The site on this DUF2911 domain-containing protein from Acidobacteriota posed a problem of mixed chemistry. It was built from loops, in which a glycine- and proline-rich stretch offered few side chains to grip, tryptophans offered nonpolar surface, and arginines and exposed backbone called for polar partners. The structures and binding effects described here were all computed, and no binder was made or measured.

Target sequence: MNRRSMLLSLVAGLCCSPLMAQMGGGQPGGPMASPAAKAEVALGPVKISVDYHTPSMRGRKVMGGLVPYGQVWRTGANEATTFVVSGGNISVAGKPVAAGNYTIYTMPGEKSWQLIISMETGQWGTEYHADRDLVRVDMDVKTLPSPQEKMSISFENTVGKRTDMHIKWETTDVSVPIIVR

Starting binder: MKEIWRKGFKEMGMPEKDIEYHMEYVEKYYNMLENGEITKEKYDFLMDVLAENGPSFAEHQLQ

The predicted pose of the binder on its target:
């Protein structure tokens, strides 16, 4: 029973191990966390911050695969994606959101997406309780010209008291307008 | 194998109740692999999805 051991001591240790890892042959080291990221914007005295974690495509099909349509998605990885409003109240796609601490999720769809703003905070990202929803709003859905490897949340087209919050990954770009009230 | 995954979830900062929830599926998918119900390639994909997006997303991959 030591024929494998002799093989591993000279050849298999160098050739077989790297080849098995390159072919995606399991992850015996367990799960890996996605990197942390933050998006912030100031609209006069109002500040909005989003703390999230950024999964990567890593050669996988994301929308309709890794992220199924029709299921509430954590919109990130690891801990729930936080959405913090301070210094004043805002509207998100026309719905009022007071200053406070929130979690955001999305409901991906083939043709339409919703942003979900939840009053529940501090939970792991896989925890979602619909009775804690503050609002659900429709998102604008666009296609990026090329795939984006790492998921991102950003505030774009900021002018005065308004900005657009974008969530982008793969070729999907979804957004909502945010306006100070 | 299960111990490695449990330890990894703890190191990621996952709360204990969420660890127990995820570990139910770690065990399920490992048993499916050992029983020949899924390939090694499918098992690796399921575990990857489980770690990144959680049990309901991983379960969707079996439908």
């Amino acid at each position: 029973m030591n024929r494998r051991s002799m093989l591993l001591s000279l050849v298999a240790g160098l050739c077989c191990s790297p080849l098995m890892a390159q072919m995606g042959g399991g992850q015996p080291g367990g799960p890996m966390a996605s990197p942390a990221a933050k998006a912030e914007v100031a609209l006069g005295p109002v500040k909005i911050s989003v703390d999230y974690h950024t999964p990567s495509m890593r050669g996988r099909k994301v929308m309709g695969g890794l992220v199924p349509y029709g299921q509430v998605w954590r919109t990130g990885a690891n801990e729930a994606t936080t959405f913090v409003v301070s210094g004043g109240n805002i509207s998100v796609a026309g719905k009022p959101v007071a200053a406070g601490n929130y979690t955001i999720y999305t409901m991906p769809g083939e043709k339409s997406w919703q942003l979900i703003i939840s009053m529940e905070t501090g939970q792991w990202g896989t925890e979602y309780h619909a009775d804690r929803d503050l609002v659900r709003v429709d998102m604008d859905v666009k296609t990026l010209p090329s795939p984006q490897e790492k998921m991102s949340i950003s505030f774009e087209n900021t002018v005065g008291k308004r900005t657009d919050m974008h969530i982008k990954w793969e070729t999907t770009d979804v957004s909502v307008p945010i306006i100070v009230r | 194998m299960k111990e490695i995954w449990r330890k990894g979830f703890k190191e990621m900062g996952m709360p204990e109740k969420d660890i127990e929830y995820h570990m139910e599926y770690v065990e399920k998918y490992y048993n499916m692999l050992e029983n020949g119900e899924i390939t090694k390639e499918k098992y690796d994909f399921l575990m990857d999805v489980l770690a990144e997006n959680g049990p309901s997303f991983a379960e969707h991959q079996l439908q």

In the starting model, the binder's first helix laid Ile4, Trp5, Phe9 and Met12 along target residues 29 to 33. Binder Met12, Met14, Pro15 and Asp18 gathered around target Trp124. From the third helix, Asp48 and Glu52 reached target Arg58, while the fourth set Phe57 against target Pro68 and Trp73. A script chose the edits, applying each round's to the best design so far.

## Round 1: position 52

Changing binder Glu52 to Ala decreased predicted affinity. The glutamate had formed salt bridges with target Arg58 and Arg60, and with alanine the binder could not be placed reliably. Losing a negative charge beside two arginines was the likely cause, and Glu52 stayed.

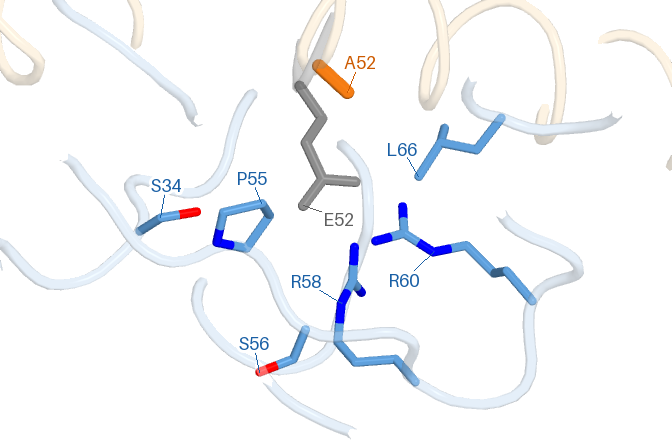
Glu52 to Ala near target Arg58 and Arg60, with the old side chain gray, the new one orange and target residues blue. Each close-up shows one of several predicted models, with close polar atoms joined by dashes; a bond that most other predictions lack is treated as absent in the text.

## Round 2: positions 45 and 51

Binder Phe45 to Glu and Ala51 to Thr together increased predicted affinity greatly. Phe45 had only grazed target Arg60, and Glu45 made no lasting contact. Thr51 kept alanine's packing against target Pro31 and added a hydrogen bond involving backbone with target Asn78, which binder Met12 and Glu52 now also engaged. Binder Asn53 gained a bond to target Arg74. Tighter anchoring around Asn78 may have explained the gain, though neither edit was tested alone. Both were carried forward.

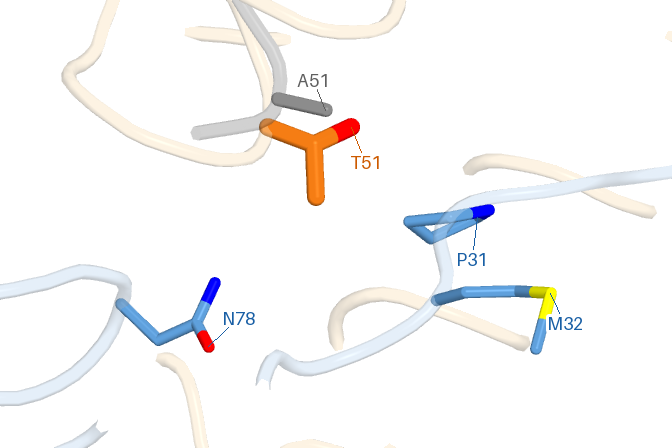
Ala51 to Thr beside target Pro31, Met32 and Asn78.

## Round 3: positions 5 and 57

With Trp5 to Tyr and Phe57 to Tyr, the binder was far inferior by the score, and its pose became uncertain. Trp5 had covered target Gly30 and Pro31, and Phe57 had rested on target Pro68 and Trp73. A smaller ring at the first position or a hydroxyl at the second could have spoiled this nonpolar packing. Neither edit was kept.

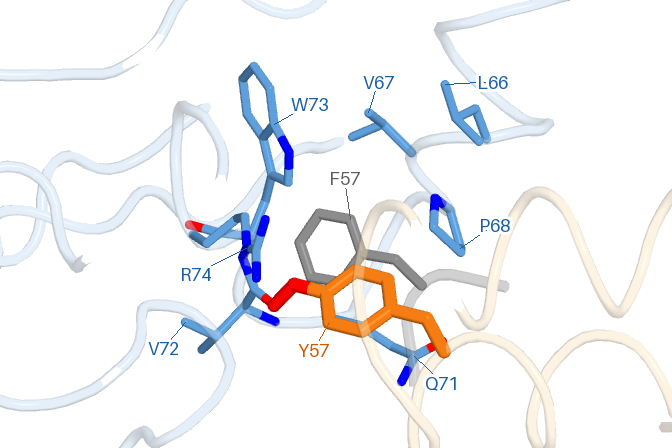
Phe57 to Tyr among target Val67, Pro68 and Trp73.

## Round 4: position 12

Binder Met12 to Phe was expected to hurt considerably and was dropped. Methionine had fitted among target Pro31, Ala33, Asn78 and Trp124, whereas the variant had no dependable pose. A rigid ring probably could not follow a space that suited a flexible chain.

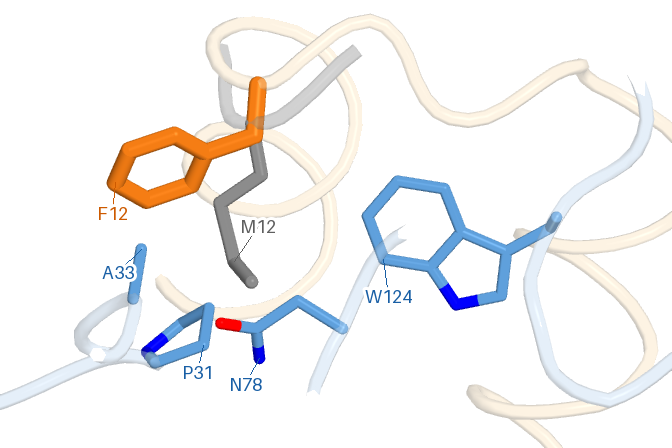
Met12 to Phe, laid onto the earlier pose, with target Pro31, Ala33, Asn78 and Trp124.

## Round 5: position 18

Predicted affinity fell sharply when binder Asp18 went to Met. Methionine still packed against target Trp124 and Glu127, and it removed a negative charge close to that glutamate. However, binder Lys17 lost its salt bridge to Glu127, Met12 left target Asn78, and Asp48 switched from target Arg58 to Arg60. Aspartate may have helped position its neighbours, an effect outweighing any repulsion. It was retained.

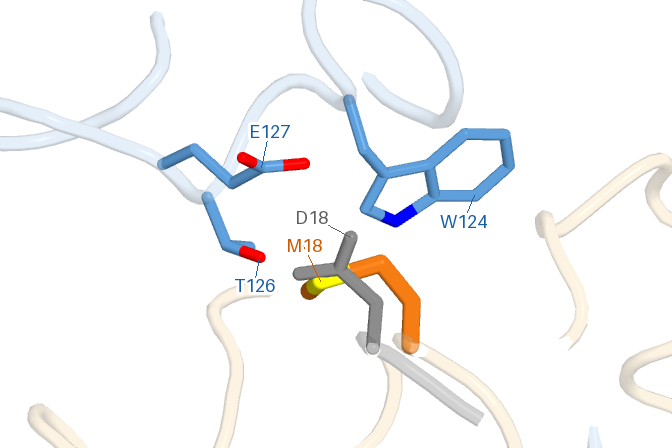
Asp18 to Met beside target Trp124, Thr126 and Glu127.

## Round 6: position 61

Replacing binder Gln61 with His gave a design inferior by the score, so glutamine remained. Histidine preserved the hydrogen bond to the backbone of target Gly65 and added both a bond and packing at target Leu66. Elsewhere, new packing appeared, but the links from binder Lys17 to target Glu127 and from binder Asn53 to target Arg74 disappeared. Those losses may have outweighed the local gain.

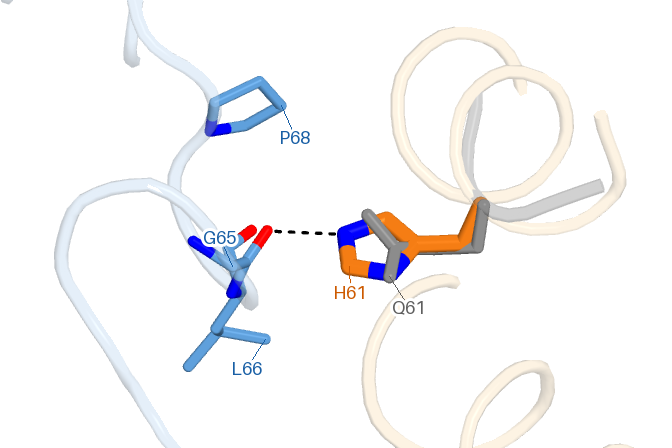
Gln61 to His, with the old binder laid onto the new pose, near target Gly65, Leu66 and Pro68.

## Round 7: positions 5 and 12

The pairing of binder Trp5 to Tyr and Met12 to His was expected to hurt. The binder shifted, with Tyr5 packing on target Gly29 and bonding to its backbone, and His12 touching only target Met32. Both positions had left target Pro31, and position 12 had also left target Trp124. The new hydrogen bond apparently did not repay the lost packing, and both edits were discarded.

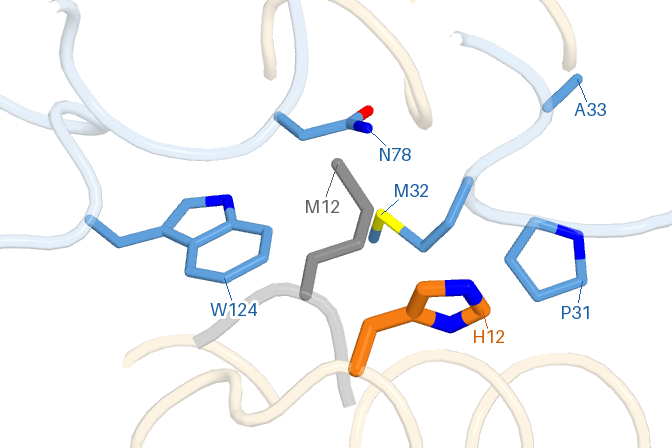
Met12 to His with target Pro31, Met32, Asn78 and Trp124.

## Round 8: positions 52 and 54

Binder Glu52 to Tyr, combined with Gly54 to Trp, caused a large decrease in predicted affinity. No clear binding arrangement emerged. Tyrosine removed the charge facing target Arg58 and Arg60, while tryptophan put bulk into a binder loop where glycine had only brushed target Arg74 and Thr126. Either could have been responsible, and neither was adopted.

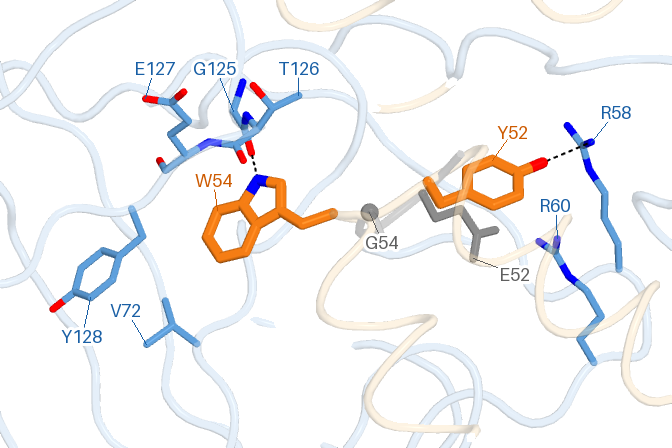
Glu52 to Tyr and Gly54 to Trp near target Arg58, Arg60 and Thr126.

## Round 9: positions 18 and 49

A binder carrying Asp18 to Met and Val49 to Ile ranked far lower by the score and was set aside. Met18 again packed on target Trp124 and Glu127, while Ile49 lost valine's faint contact with target Arg60 and Leu66. Binder Met12 and Thr51 both let go of target Asn78. Since Met18 alone had fared badly, isoleucine's own effect was unclear, but it offered no rescue.

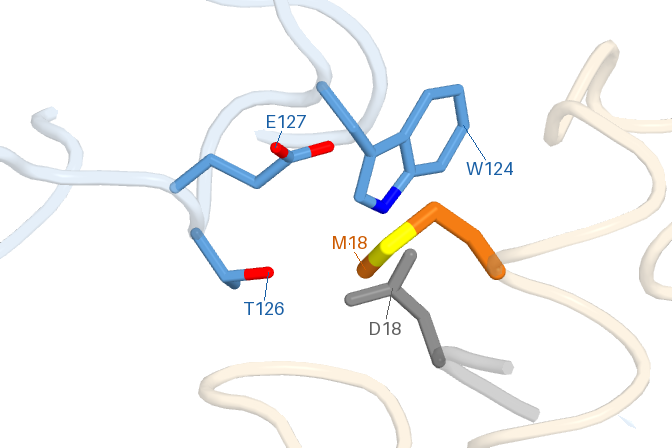
Asp18 to Met with target Trp124, Thr126 and Glu127.

## Round 10: positions 5 and 17

Binder Trp5 to Arg and Lys17 to Pro were together expected to hurt badly. The pose moved, bringing binder Arg5, Phe9 and Met12 onto target Pro28 and away from Pro31. Pro17 could not replace lysine's salt bridge to target Glu127, although binder Tyr21 found a hydrogen bond there. Losing a broad ring and placing proline in a helix were both plausible costs. The pair was rejected.

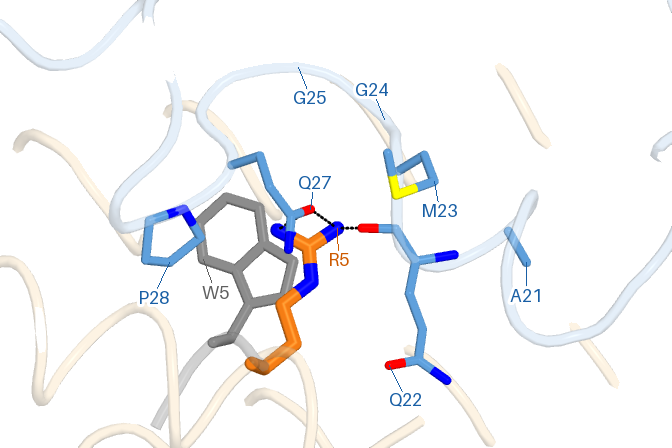
Trp5 to Arg near target Gln27 and Pro28.

## Round 11: positions 51 and 52

After binder Thr51 to Phe and Glu52 to Met, predicted affinity dropped steeply and the model gave no trustworthy placement. Both original residues had bonded with target Asn78, and Glu52 had also paired with target Arg58 and Arg60. Methionine lacked that charge, and phenylalanine may have crowded target Pro31. Thr51 and Glu52 were kept.

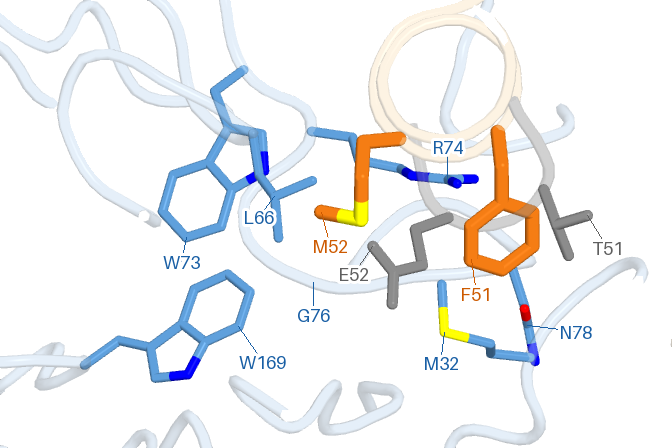
Thr51 to Phe and Glu52 to Met near target Met32, Arg74 and Asn78.

## Round 12: positions 12 and 51

Binder Met12 to Tyr with Thr51 to Met proved markedly inferior by the score. In a displaced pose, Tyr12 retained only target Pro31, Met51 merely skimmed target Asn78, and binder Trp5 and Phe9 lost their hold on Pro31. Two larger side chains around the same proline may have pushed the first helix away. Neither went forward.

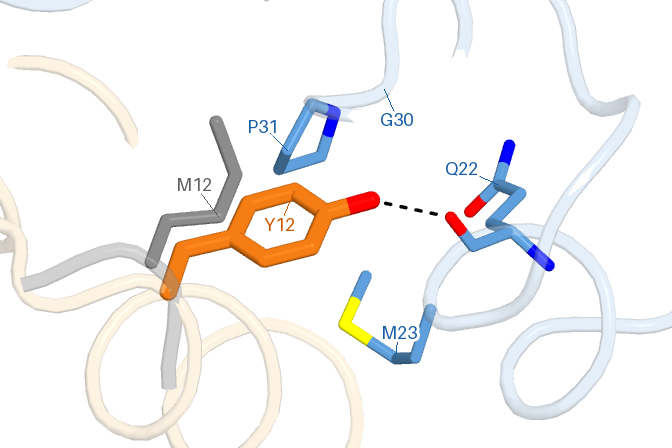
Met12 to Tyr, with the old binder laid onto the new pose, near target Gly30 and Pro31.

## Round 13: position 57

On its own, binder Phe57 to Asp was expected to hurt severely, and it left the pose unresolved. The ring had packed against target Pro68 and Trp73. A short, charged side chain probably could neither cover that patch nor shed its water cheaply, so phenylalanine stayed.

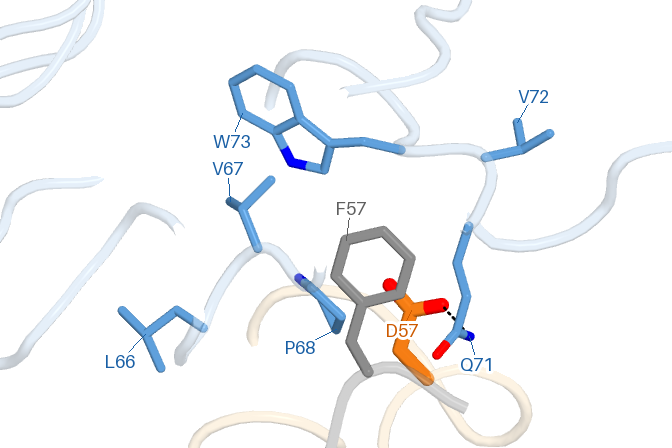
Phe57 to Asp beside target Val67, Pro68 and Trp73.

## Round 14: positions 9 and 17

Predicted affinity was much lower with binder Phe9 to Thr and Lys17 to Asn, and the complex could not be modelled with confidence. The edits removed a ring from target Pro31 and a positive charge from beside target Glu127. Their separate costs were unknown, and both were abandoned.

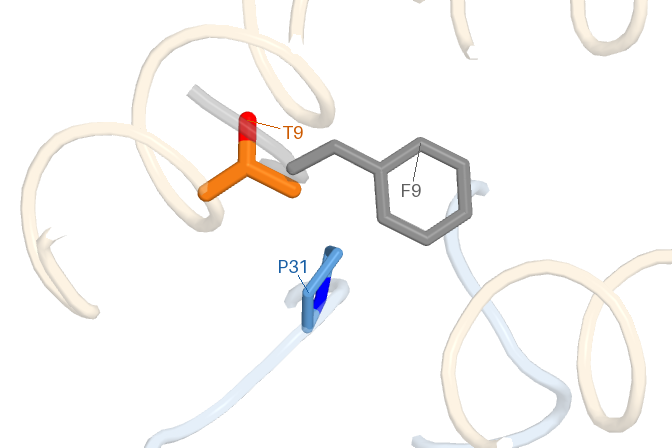
Phe9 to Thr next to target Pro31.

## Round 15: position 18

The edit of binder Asp18 to Asn left the design far inferior by the score, with no reliable pose. Asparagine kept nearly the same shape beside target Trp124 while removing the charge near target Glu127. As with methionine, the contacts did not readily explain the loss, but the results suggested that the carboxylate itself mattered. Asp18 remained.

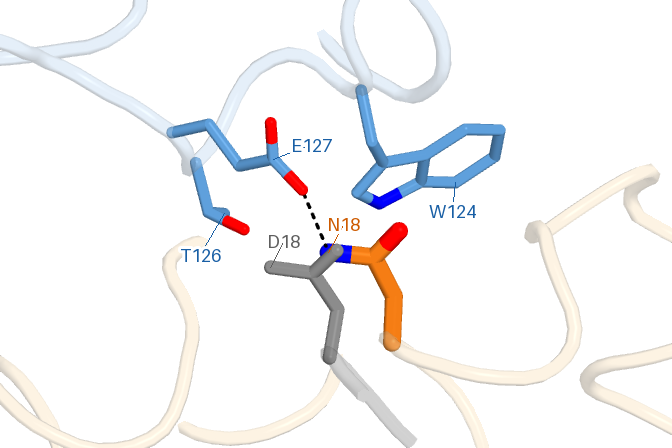
Asp18 to Asn near target Trp124, Thr126 and Glu127.

## Round 16: positions 53 and 55

Making binder Asn53 to Asp and Pro55 to Arg decreased predicted affinity substantially and left the binder's position in doubt. Asn53 had hydrogen-bonded with target Trp73 and Arg74, and aspartate lacked its side-chain donor. Binder Pro55 had scarcely met target Thr126, but may have shaped the start of the fourth helix. The pair was not kept.

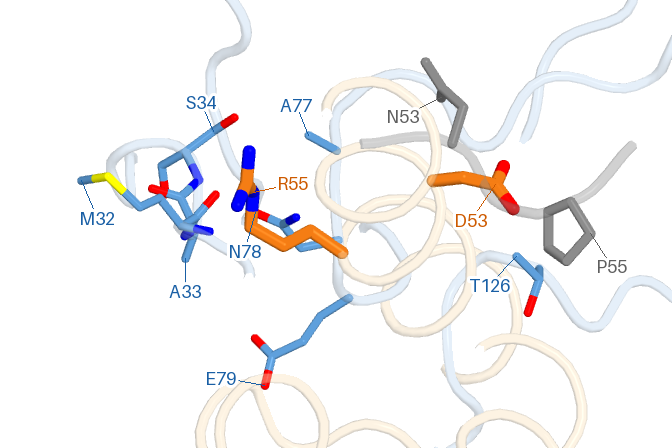
Asn53 to Asp and Pro55 to Arg, laid onto the earlier pose, near target Ala77, Asn78 and Thr126.

## Round 17: position 12

Binder Met12 to Gln was expected to hurt a great deal, and no convincing pose was found. Glutamine had similar length and flexibility, but brought a polar amide to the space between target Pro31, Ala33 and Trp124. Taken with the ring substitutions, this suggested a need for both pliability and nonpolar character. Methionine stayed.

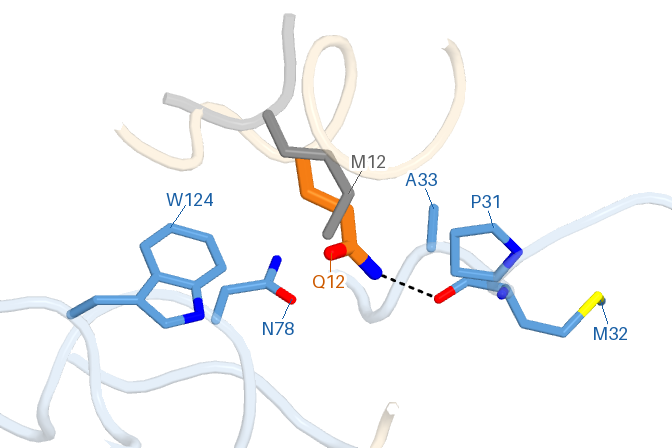
Met12 to Gln among target Pro31, Ala33, Asn78 and Trp124.

## Round 18: position 53

Binder Asn53 to Gln brought a large increase in predicted affinity. Glutamine kept the hydrogen bonds with target Trp73 and Arg74, added one to the backbone of target Gly76, and packed against target Leu66. The extra methylene probably let the same amide reach further along the loop. Binder Glu52 gave up its bond with Arg74 but gained packing on target Pro55, and binder Asp48 added a salt bridge to target Arg60. The edit was carried forward.

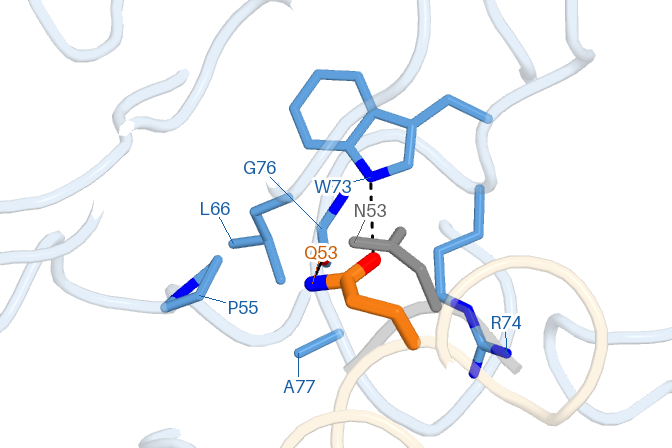
Asn53 to Gln with target Leu66, Trp73, Arg74 and Gly76.

## What the target wanted

The best design overall carried Phe45 to Glu, Ala51 to Thr and Asn53 to Gln. It had a confidently modelled interface and was far superior to the start by the score.

Final binder: MKEIWRKGFKEMGMPEKDIEYHMEYVEKYYNMLENGEITKEKYDELMDVLTEQGPSFAEHQLQ

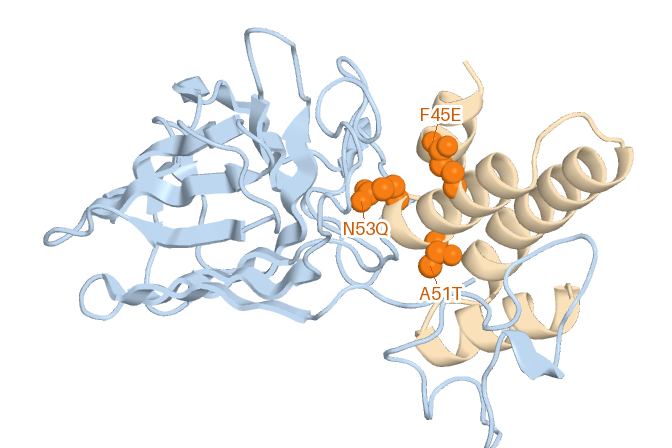
The final complex, with the target pale blue, the binder pale orange and the side chains changed from the start as orange spheres.

The predictions favored nonpolar packing around a polar centre. Binder Met12 supplied a flexible, nonpolar chain between target Pro31 and Trp124, and Phe57 supplied a ring against target Pro68 and Trp73. Binder Trp5 and Phe9 also covered Pro31, although they were only ever edited alongside other positions.

At the centre, the models preferred binder Glu52, facing target Arg58 and Arg60 together with Asp48, and the long, neutral amide of Gln53 along target residues 73 to 76. A small Thr51 beside target Asn78 was favored in combination with Glu45. Further out, Asp18 and Gln61 did better than their replacements.

The changes to avoid, by these predictions, were rings or polar groups at binder position 12, charge at 57, loss of the acid at 18 or 52, and combinations that put bulk at 51 or 54. Neither extra local contacts nor removing an apparent charge repulsion was enough to improve predicted binding.